Interviewer: The target is a Pseudomonas antitoxin Xre/MbcA/ParS toxin-binding domain-containing protein: MSPDQHDRYLEVLDAAKSLFGGDLDAALHWLSCPLKAFGGKAPAAMVTTRLETDTAIELIRRLEHGFVA

The starting antibody Fv, numbered sequentially along its heavy (HC) and light (LC) chains, is: VH: QVQLQESGPGLVKPSETLSLTCTVSGYSISSDYWWGWIRQPPGKGLEWIGSIIEDLLTSYNPSLKTRVTISVDTSKNQFSLKLSSVTAADTAVYYCARQVSRRSGDFRPDSMYTDIWGQGTMVTVSS VL: QSALTQPPSASGSPGQSVTISCTGTSSDVGRYNSVSWYQQHPGKAPKLMIYEVSKRPSGVPDRFSGSKSGNTASLTVSGLQAEDEADYYCSSYIKNFIIVFGGGTKLTVL

Modelled complex:
Amino acid sequence: MSPDQHDRYLEVLDAAKSLFGGDLDAALHWLSCPLKAFGGKAPAAMVTTRLETDTAIELIRRLEHGFVA
Amino acid sequence: QVQLQESGPGLVKPSETLSLTCTVSGYSISSDYWWGWIRQPPGKGLEWIGSIIEDLLTSYNPSLKTRVTISVDTSKNQFSLKLSSVTAADTAVYYCARQVSRRSGDFRPDSMYTDIWGQGTMVTVSS
Amino acid sequence: QSALTQPPSASGSPGQSVTISCTGTSSDVGRYNSVSWYQQHPGKAPKLMIYEVSKRPSGVPDRFSGSKSGNTASLTVSGLQAEDEADYYCSSYIKNFIIVFGGGTKLTVL
Repeated sequence: MSPDQHDRYLEVLDAAKSLFGGDLDAALHWLSCPLKAFGGKAPAAMVTTRLETDTAIELIRRLEHGFVA
Repeated sequence: QVQLQESGPGLVKPSETLSLTCTVSGYSISSDYWWGWIRQPPGKGLEWIGSIIEDLLTSYNPSLKTRVTISVDTSKNQFSLKLSSVTAADTAVYYCARQVSRRSGDFRPDSMYTDIWGQGTMVTVSS
Repeated sequence: QSALTQPPSASGSPGQSVTISCTGTSSDVGRYNSVSWYQQHPGKAPKLMIYEVSKRPSGVPDRFSGSKSGNTASLTVSGLQAEDEADYYCSSYIKNFIIVFGGGTKLTVL
């Protein structure tokens, strides 16, 4: 894993921890689950390009924000 | 007008899998709403089973988690429940539901409630 | 799993007020403004009456009100009417998109 990929992984991990309220085990579990939205990649694997990583973070933020009335 | 309708067998044998489908009309299940299942044994209270948002994230009642699968079929605008290894204790009215998750602070969702309920379908587990 | 505690029954006379409690913990009811209340008549699906502690959906009369103090939420039904006789359930967000329901309260109009 390159230094840039490692930094992007930490960004994704930080976003997932926020989604799960600081529960690292819940975050790590979800990060390992393949998603259709990522073409079968797990969120943790969305680190090969900046665009890929931004896509994963945007999805995590959408889940975190929920429905606003 | 959004409507939710449960369908599936009303009788399931012990040790088999309970399988229900909820058909959503008037709204897309590919949305920011969560879609869930809640059950009620005869004469007893409500029990949340689990919820799903698109194909992205599922959440399950910890007491049922090992036996529950909830999934979405976006092409049919349906979502489903499978509950494995059923016993008489799983006899209940099963409701499908739309649920709202909201944020009112600087981070993660801090509110979740059920705004639309299906009519409910009775499932009996018996030999 | 956490449960929310409700009295099993409550009662009042027409025109009076009744309050139903829902007690959780500092990690759920005390932490979040996520208590919701559902009315269920016999043989019918539940109906959302109050969400986010004190908000009413369109079409719910203003004689239904909600509040919270510490780890206890309350549903108050004022101007009690015969059709208010039903089962009432509270619910709250817990964490990680998990919710729980209270055990329910049977409200009788005397």

Designer: All the structures and outcomes here come from computation, not from experimental measurement.

Interviewer: The first mutant changes HC S to N at position 101 and P to E at 109. S101 makes a backbone-to-backbone hydrogen bond with target F67, and P109 grazes target E64. What happens?

Designer: It ranks better, and both substitutions carry forward. HC N101 keeps the bond, E109 has no lasting contact, and R103 gains a hydrogen bond to the target's L19 backbone. Neither substitution can be credited alone.

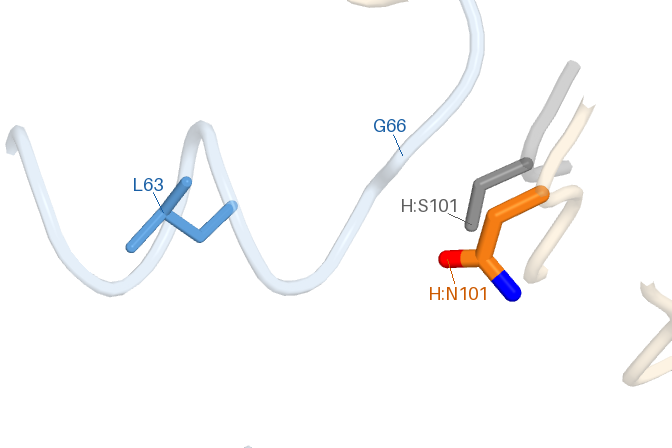
HC S to N at 101 near target L63 and G66, with the old side chain gray, the new orange and target residues blue. In every panel, a dashed line is a polar contact in that particular model; the text counts only contacts that most of the models share.

Interviewer: What about HC L to E at 56 and R to T at 102? L56 lies against target L59 and L63 and hydrogen-bonds through its backbone to target W30. R102 brushes target H65 and F67.

Designer: That ranks worse, with no reliable placement on the target. Putting a charge beside two leucines may be costly in this setting.

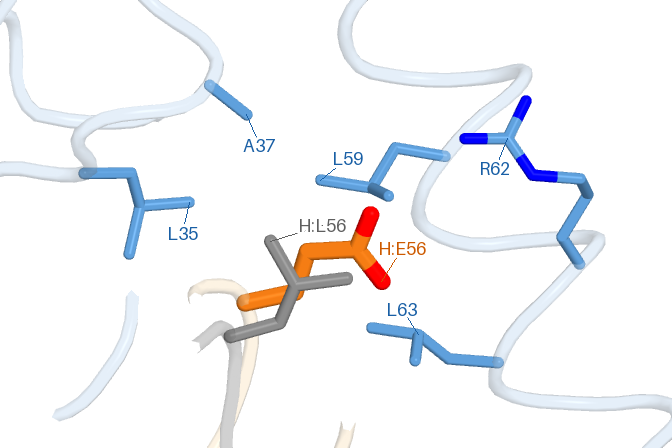
HC L to E at 56, with target L59, R62 and L63.

Interviewer: Suppose those two come with HC S to L at 104, where serine has no stable contact?

Designer: The mutant ranks far worse than the best design so far. Its binding mode is uncertain, so contacts cannot explain the drop.

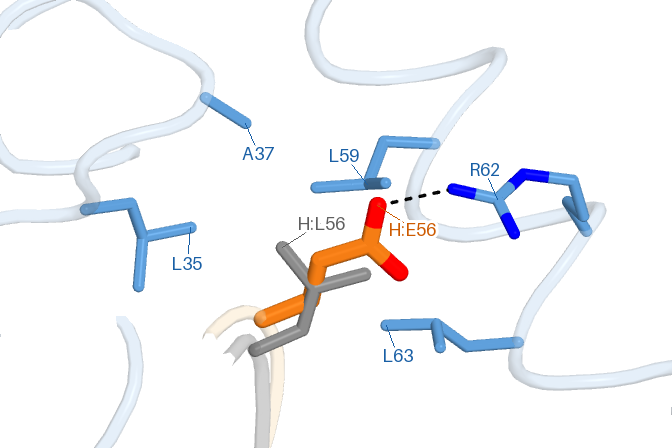
HC L to E at 56, near target L35, L59 and L63.

Interviewer: And just HC R to T at 102 and S to L at 104?

Designer: It ranks about level and is not kept. HC T102 grazes target F67, and L104 finds no partner. The previous mutant differs only by HC E56, which implicates that glutamate in this background.

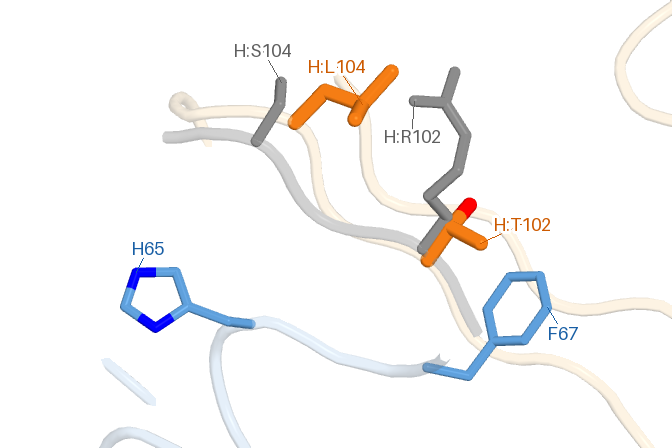
HC R to T at 102 and S to L at 104, with target H65 and F67.

Interviewer: Take HC E to D at 54, L to V at 57 and R to M at 102. E54 forms a salt bridge with target R62, L57 rests on target F20 and W30, and R102 has its light contacts.

Designer: This ranks worse. HC M102 meets target F67 and V68, and HC D55 engages target K36, but the salt bridge and F20 contact disappear. The shorter side chains at 54 and 57 probably lack reach.

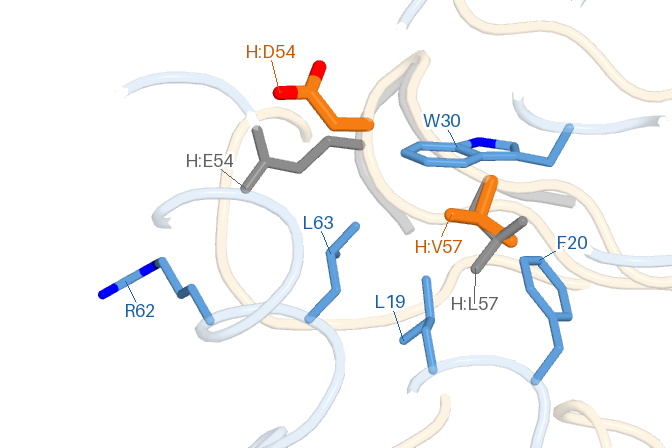
HC L to V at 57 and E to D at 54, with target F20, W30 and R62.

Interviewer: How about HC L to E at 56, beside the target leucines, with LC N to M at 96? N96 contacts target F20 and hydrogen-bonds to target D23.

Designer: The pair ranks far worse and yields no dependable pose. Disturbing a hydrophobic contact and a polar one together may be too much.

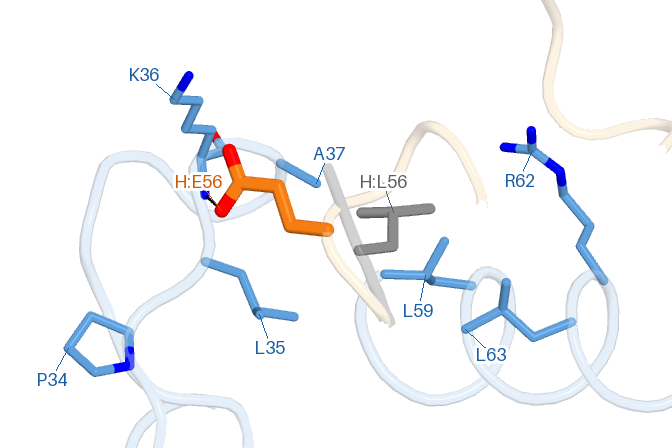
HC L to E at 56, with target K36, L59 and L63.

Interviewer: Next are HC L to V at 56, L to W at 57 and R to T at 103. The leucines cover target L59, L63, F20 and W30. R103 touches target E64 and H65 and bonds to the L19 and H65 backbones.

Designer: It ranks far worse, with no convincing placement. Both leucine replacements are hydrophobic, so shape may matter, though losing the arginine could equally be responsible.

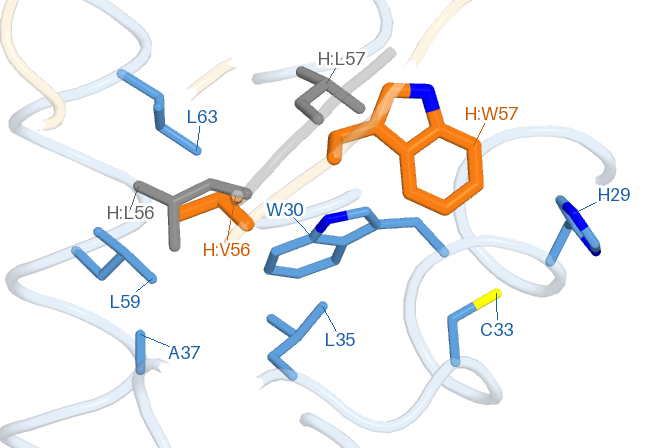
HC L to V at 56 and L to W at 57, with target W30, L59 and L63.

Interviewer: What of HC E to G at 54 and L to K at 56, the partners of target R62 and of L59 and L63?

Designer: This also ranks far worse, and its pose is unresolved. Removing an acid while adding a positive charge near target R62 is plausibly unfavorable.

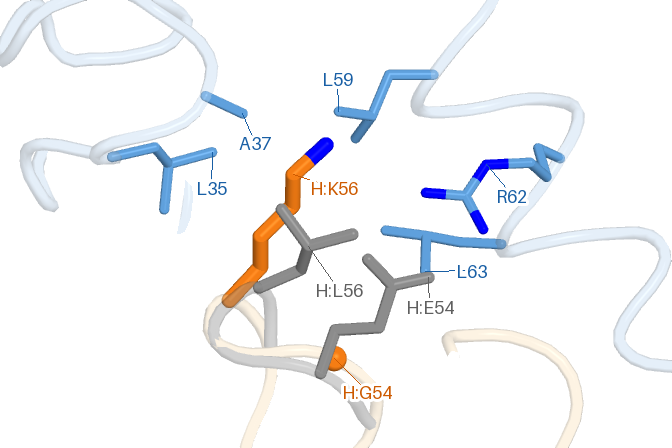
HC L to K at 56 and E to G at 54, overlaid on the earlier pose with target L59, R62 and L63.

Interviewer: Consider HC D to S at 110 and LC Y to R at 93. Neither original residue consistently touches the target.

Designer: The mutant ranks better and becomes the best design so far. Neither new residue has a steady contact either. HC R103 gains a salt bridge with target E64, and HC D55 meets target K36. Meanwhile HC D32 and E54 lose their bridges to target R62, and HC V100 leaves target F67. The benefit may be indirect, since the contacts don't clearly explain it.

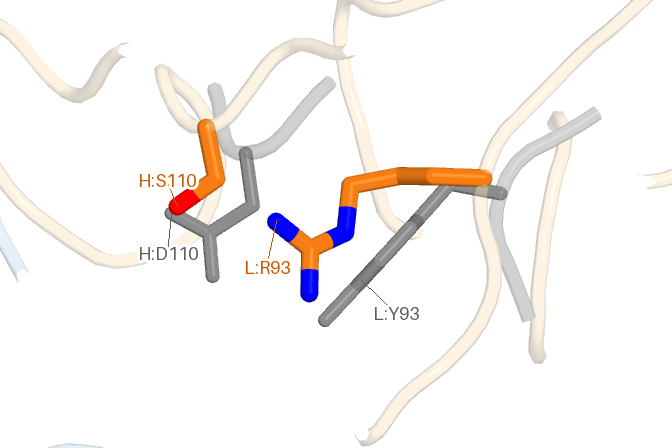
HC D to S at 110 and LC Y to R at 93, with no target residue close enough to draw.

Interviewer: Now HC D to E at 55 and L to Y at 56, plus LC N to I at 96? The originals contact target K36, the W30/L59/L63 patch and D23, respectively.

Designer: Together they rank worse. HC E55 forms a salt bridge with target K36, and HC Y56 adds target A37. However, LC I96 only skims the target, losing the D23 bond, and HC R103 trades target H65 for the S18 backbone. Those losses may outweigh the gains.

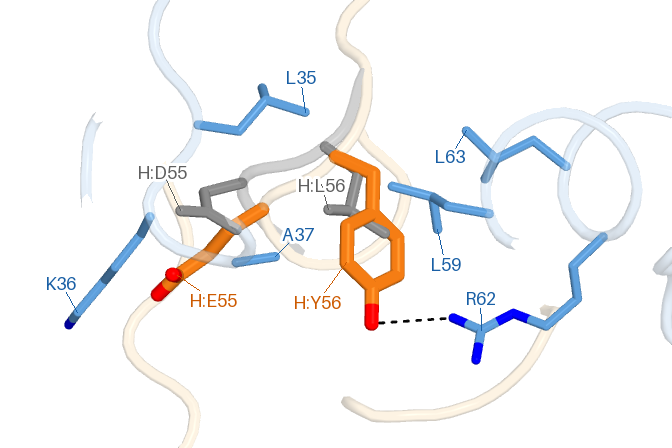
HC L to Y at 56 and D to E at 55, with target K36, A37 and L63.

Interviewer: And HC D to E at 55, L to Q at 56 and L to D at 57? That stretch touches target K36, L59, L63, F20 and W30.

Designer: It ranks far worse, without a trustworthy pose. Making both leucines polar probably leaves the loop little to set against a hydrophobic surface.

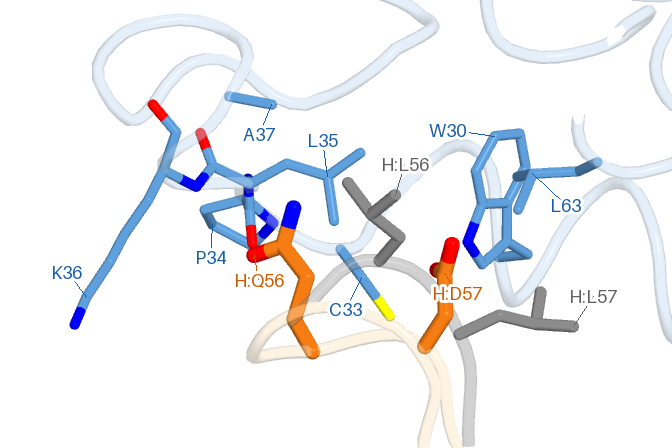
HC L to Q at 56 and L to D at 57, overlaid on the earlier pose with target W30, K36 and L63.

Interviewer: Another mutant has HC S to G at 30, D to E at 32 and L to E at 56. S30 has no regular partner, D32 grazes target F67, and L56 sits against target L59 and L63.

Designer: It ranks better, and all three are kept. The pose shifts, and HC E56 forms a salt bridge with target R62 while retaining W30 and L63. HC E32 contacts target F67, the HC S31 backbone bonds to target R62, and HC D55 reaches target L35. HC L57 exchanges target W30 for L63, and HC R103 loses target E64. Glutamate at 56 seems to work when its surroundings let it reach the arginine, though which other substitutions allow that is unclear.

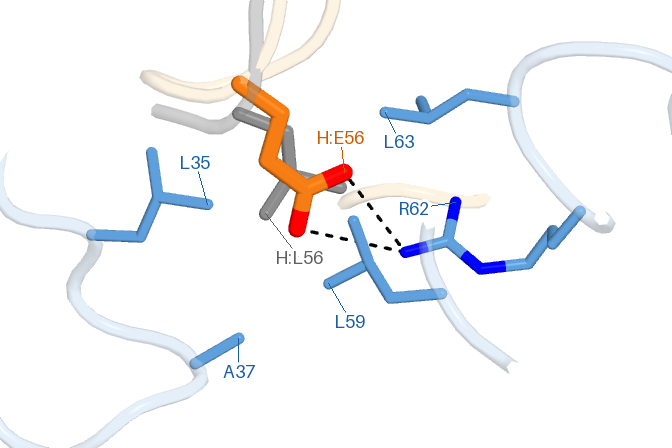
HC L to E at 56, beside target L59, R62 and L63.

Interviewer: What about HC E back to P at 109, with LC N to M at 96? E109 has no lasting contact, and N96 now brushes target F20 and G21.

Designer: That one ranks worse. LC M96 lies against target E64, and HC P109 stays unengaged. The contacts offer no clear reason.

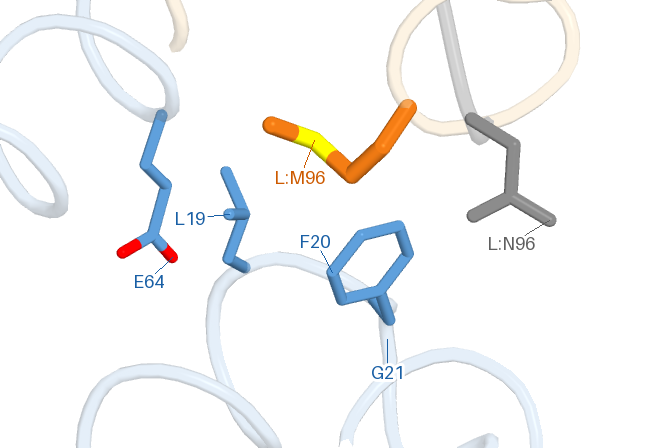
LC N to M at 96, with target F20, G21 and E64.

Interviewer: Suppose HC E to P at 109 comes with HC R to T at 102 and M to L at 112? Only R102 has a steady partner, target F67.

Designer: This ranks better and is carried forward. HC T102 contacts target F67 and A69, while HC P109 and L112 make no stable contact. HC N101 gains target G66, and HC R108 loses a backbone bond to target H65. A closer fit along the target's tail may help, but no substitution is isolated.

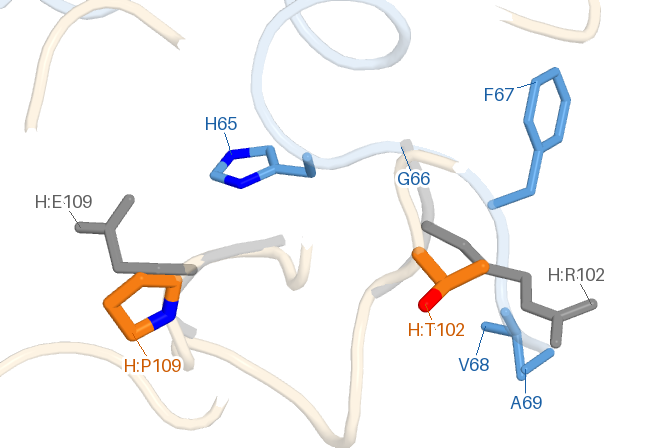
HC R to T at 102 and E to P at 109, with target G66, F67 and A69.

Interviewer: Then HC S to L at 104, with LC V to I at 29 and N to M at 96? The first two lack steady contacts, and N96 skims target L19, F20 and G21.

Designer: The combination ranks far worse. LC M96 settles against target L19 and F20, HC L104 grazes target A69, and LC I29 remains unengaged. Despite gains at target A37 and L59, HC S31 and N101 lose their hydrogen bonds to target R62 and L63. The added bulk may nudge the loops out of position.

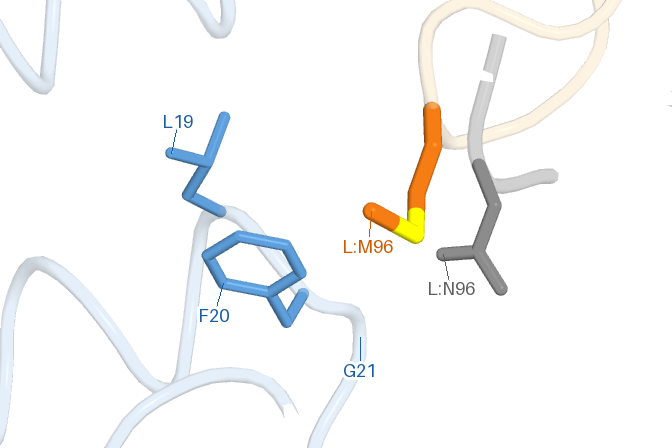
LC N to M at 96, with target L19, F20 and G21.

Interviewer: How do HC R to Y at 103 and LC F to Y at 97 fare? R103 contacts target H65 and pairs backbones with target F67. F97 nestles against target L19, L63 and E64.

Designer: They rank far worse, with no reliable pose. A ring at 103 might disturb the backbone pairing, or the hydroxyl at 97 might suit the leucines poorly.

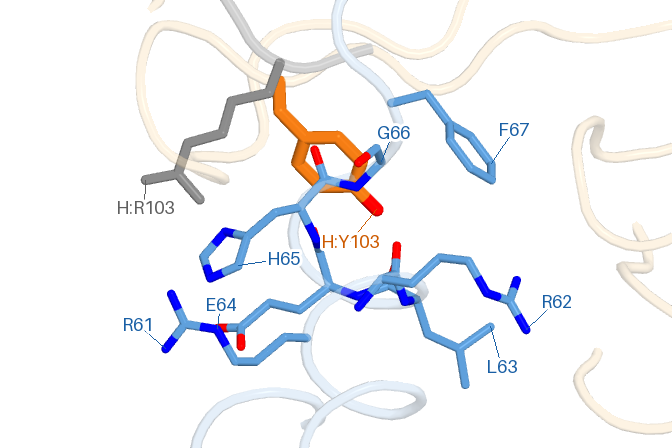
HC R to Y at 103, overlaid on the earlier pose with target E64, H65 and F67.

Interviewer: Which design is best overall?

Designer: The one carrying HC G30, E32, E56, N101, T102, S110 and L112, plus LC R93, with HC P109 restored: VH: QVQLQESGPGLVKPSETLSLTCTVSGYSIGSEYWWGWIRQPPGKGLEWIGSIIEDELTSYNPSLKTRVTISVDTSKNQFSLKLSSVTAADTAVYYCARQVNTRSGDFRPSSLYTDIWGQGTMVTVSS VL: QSALTQPPSASGSPGQSVTISCTGTSSDVGRYNSVSWYQQHPGKAPKLMIYEVSKRPSGVPDRFSGSKSGNTASLTVSGLQAEDEADYYCSSRIKNFIIVFGGGTKLTVL

It ranks far better than the start, and its interface is predicted with moderate confidence.

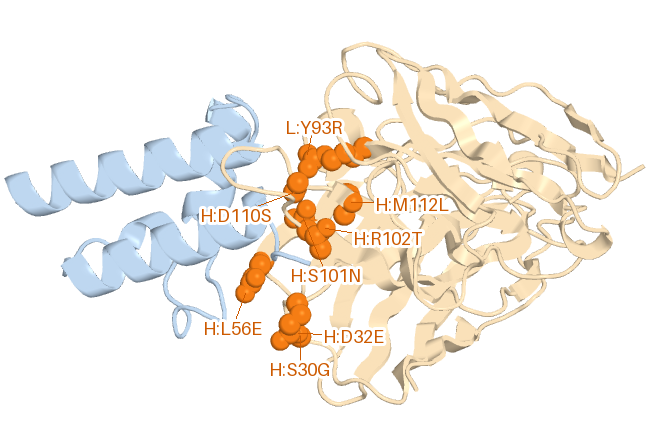
The final complex, with the target pale blue, the binder pale orange and side chains differing from the start as orange spheres.

Interviewer: So what does this target want from a binder?

Designer: The predictions favor hydrophobic side chains at HC 53, HC 57 and LC 97, here isoleucine, leucine and phenylalanine, covering target L19, F20 and L63. They favor HC N101, T102 and R103 along the target's tail, with backbone bonds to F67, and HC D55 against target L35 and K36. HC 56 bonds through its backbone to target W30 and suits leucine, or glutamate where the pose lets it pair with target R62.

The things to avoid are less certain, because they come in combinations: shortening HC 54 and 57 together, making HC 56 and 57 both polar, or placing lysine near target R62. Every mutant replacing HC L57, HC R103 or LC N96 also ranks worse, even when it gains contacts.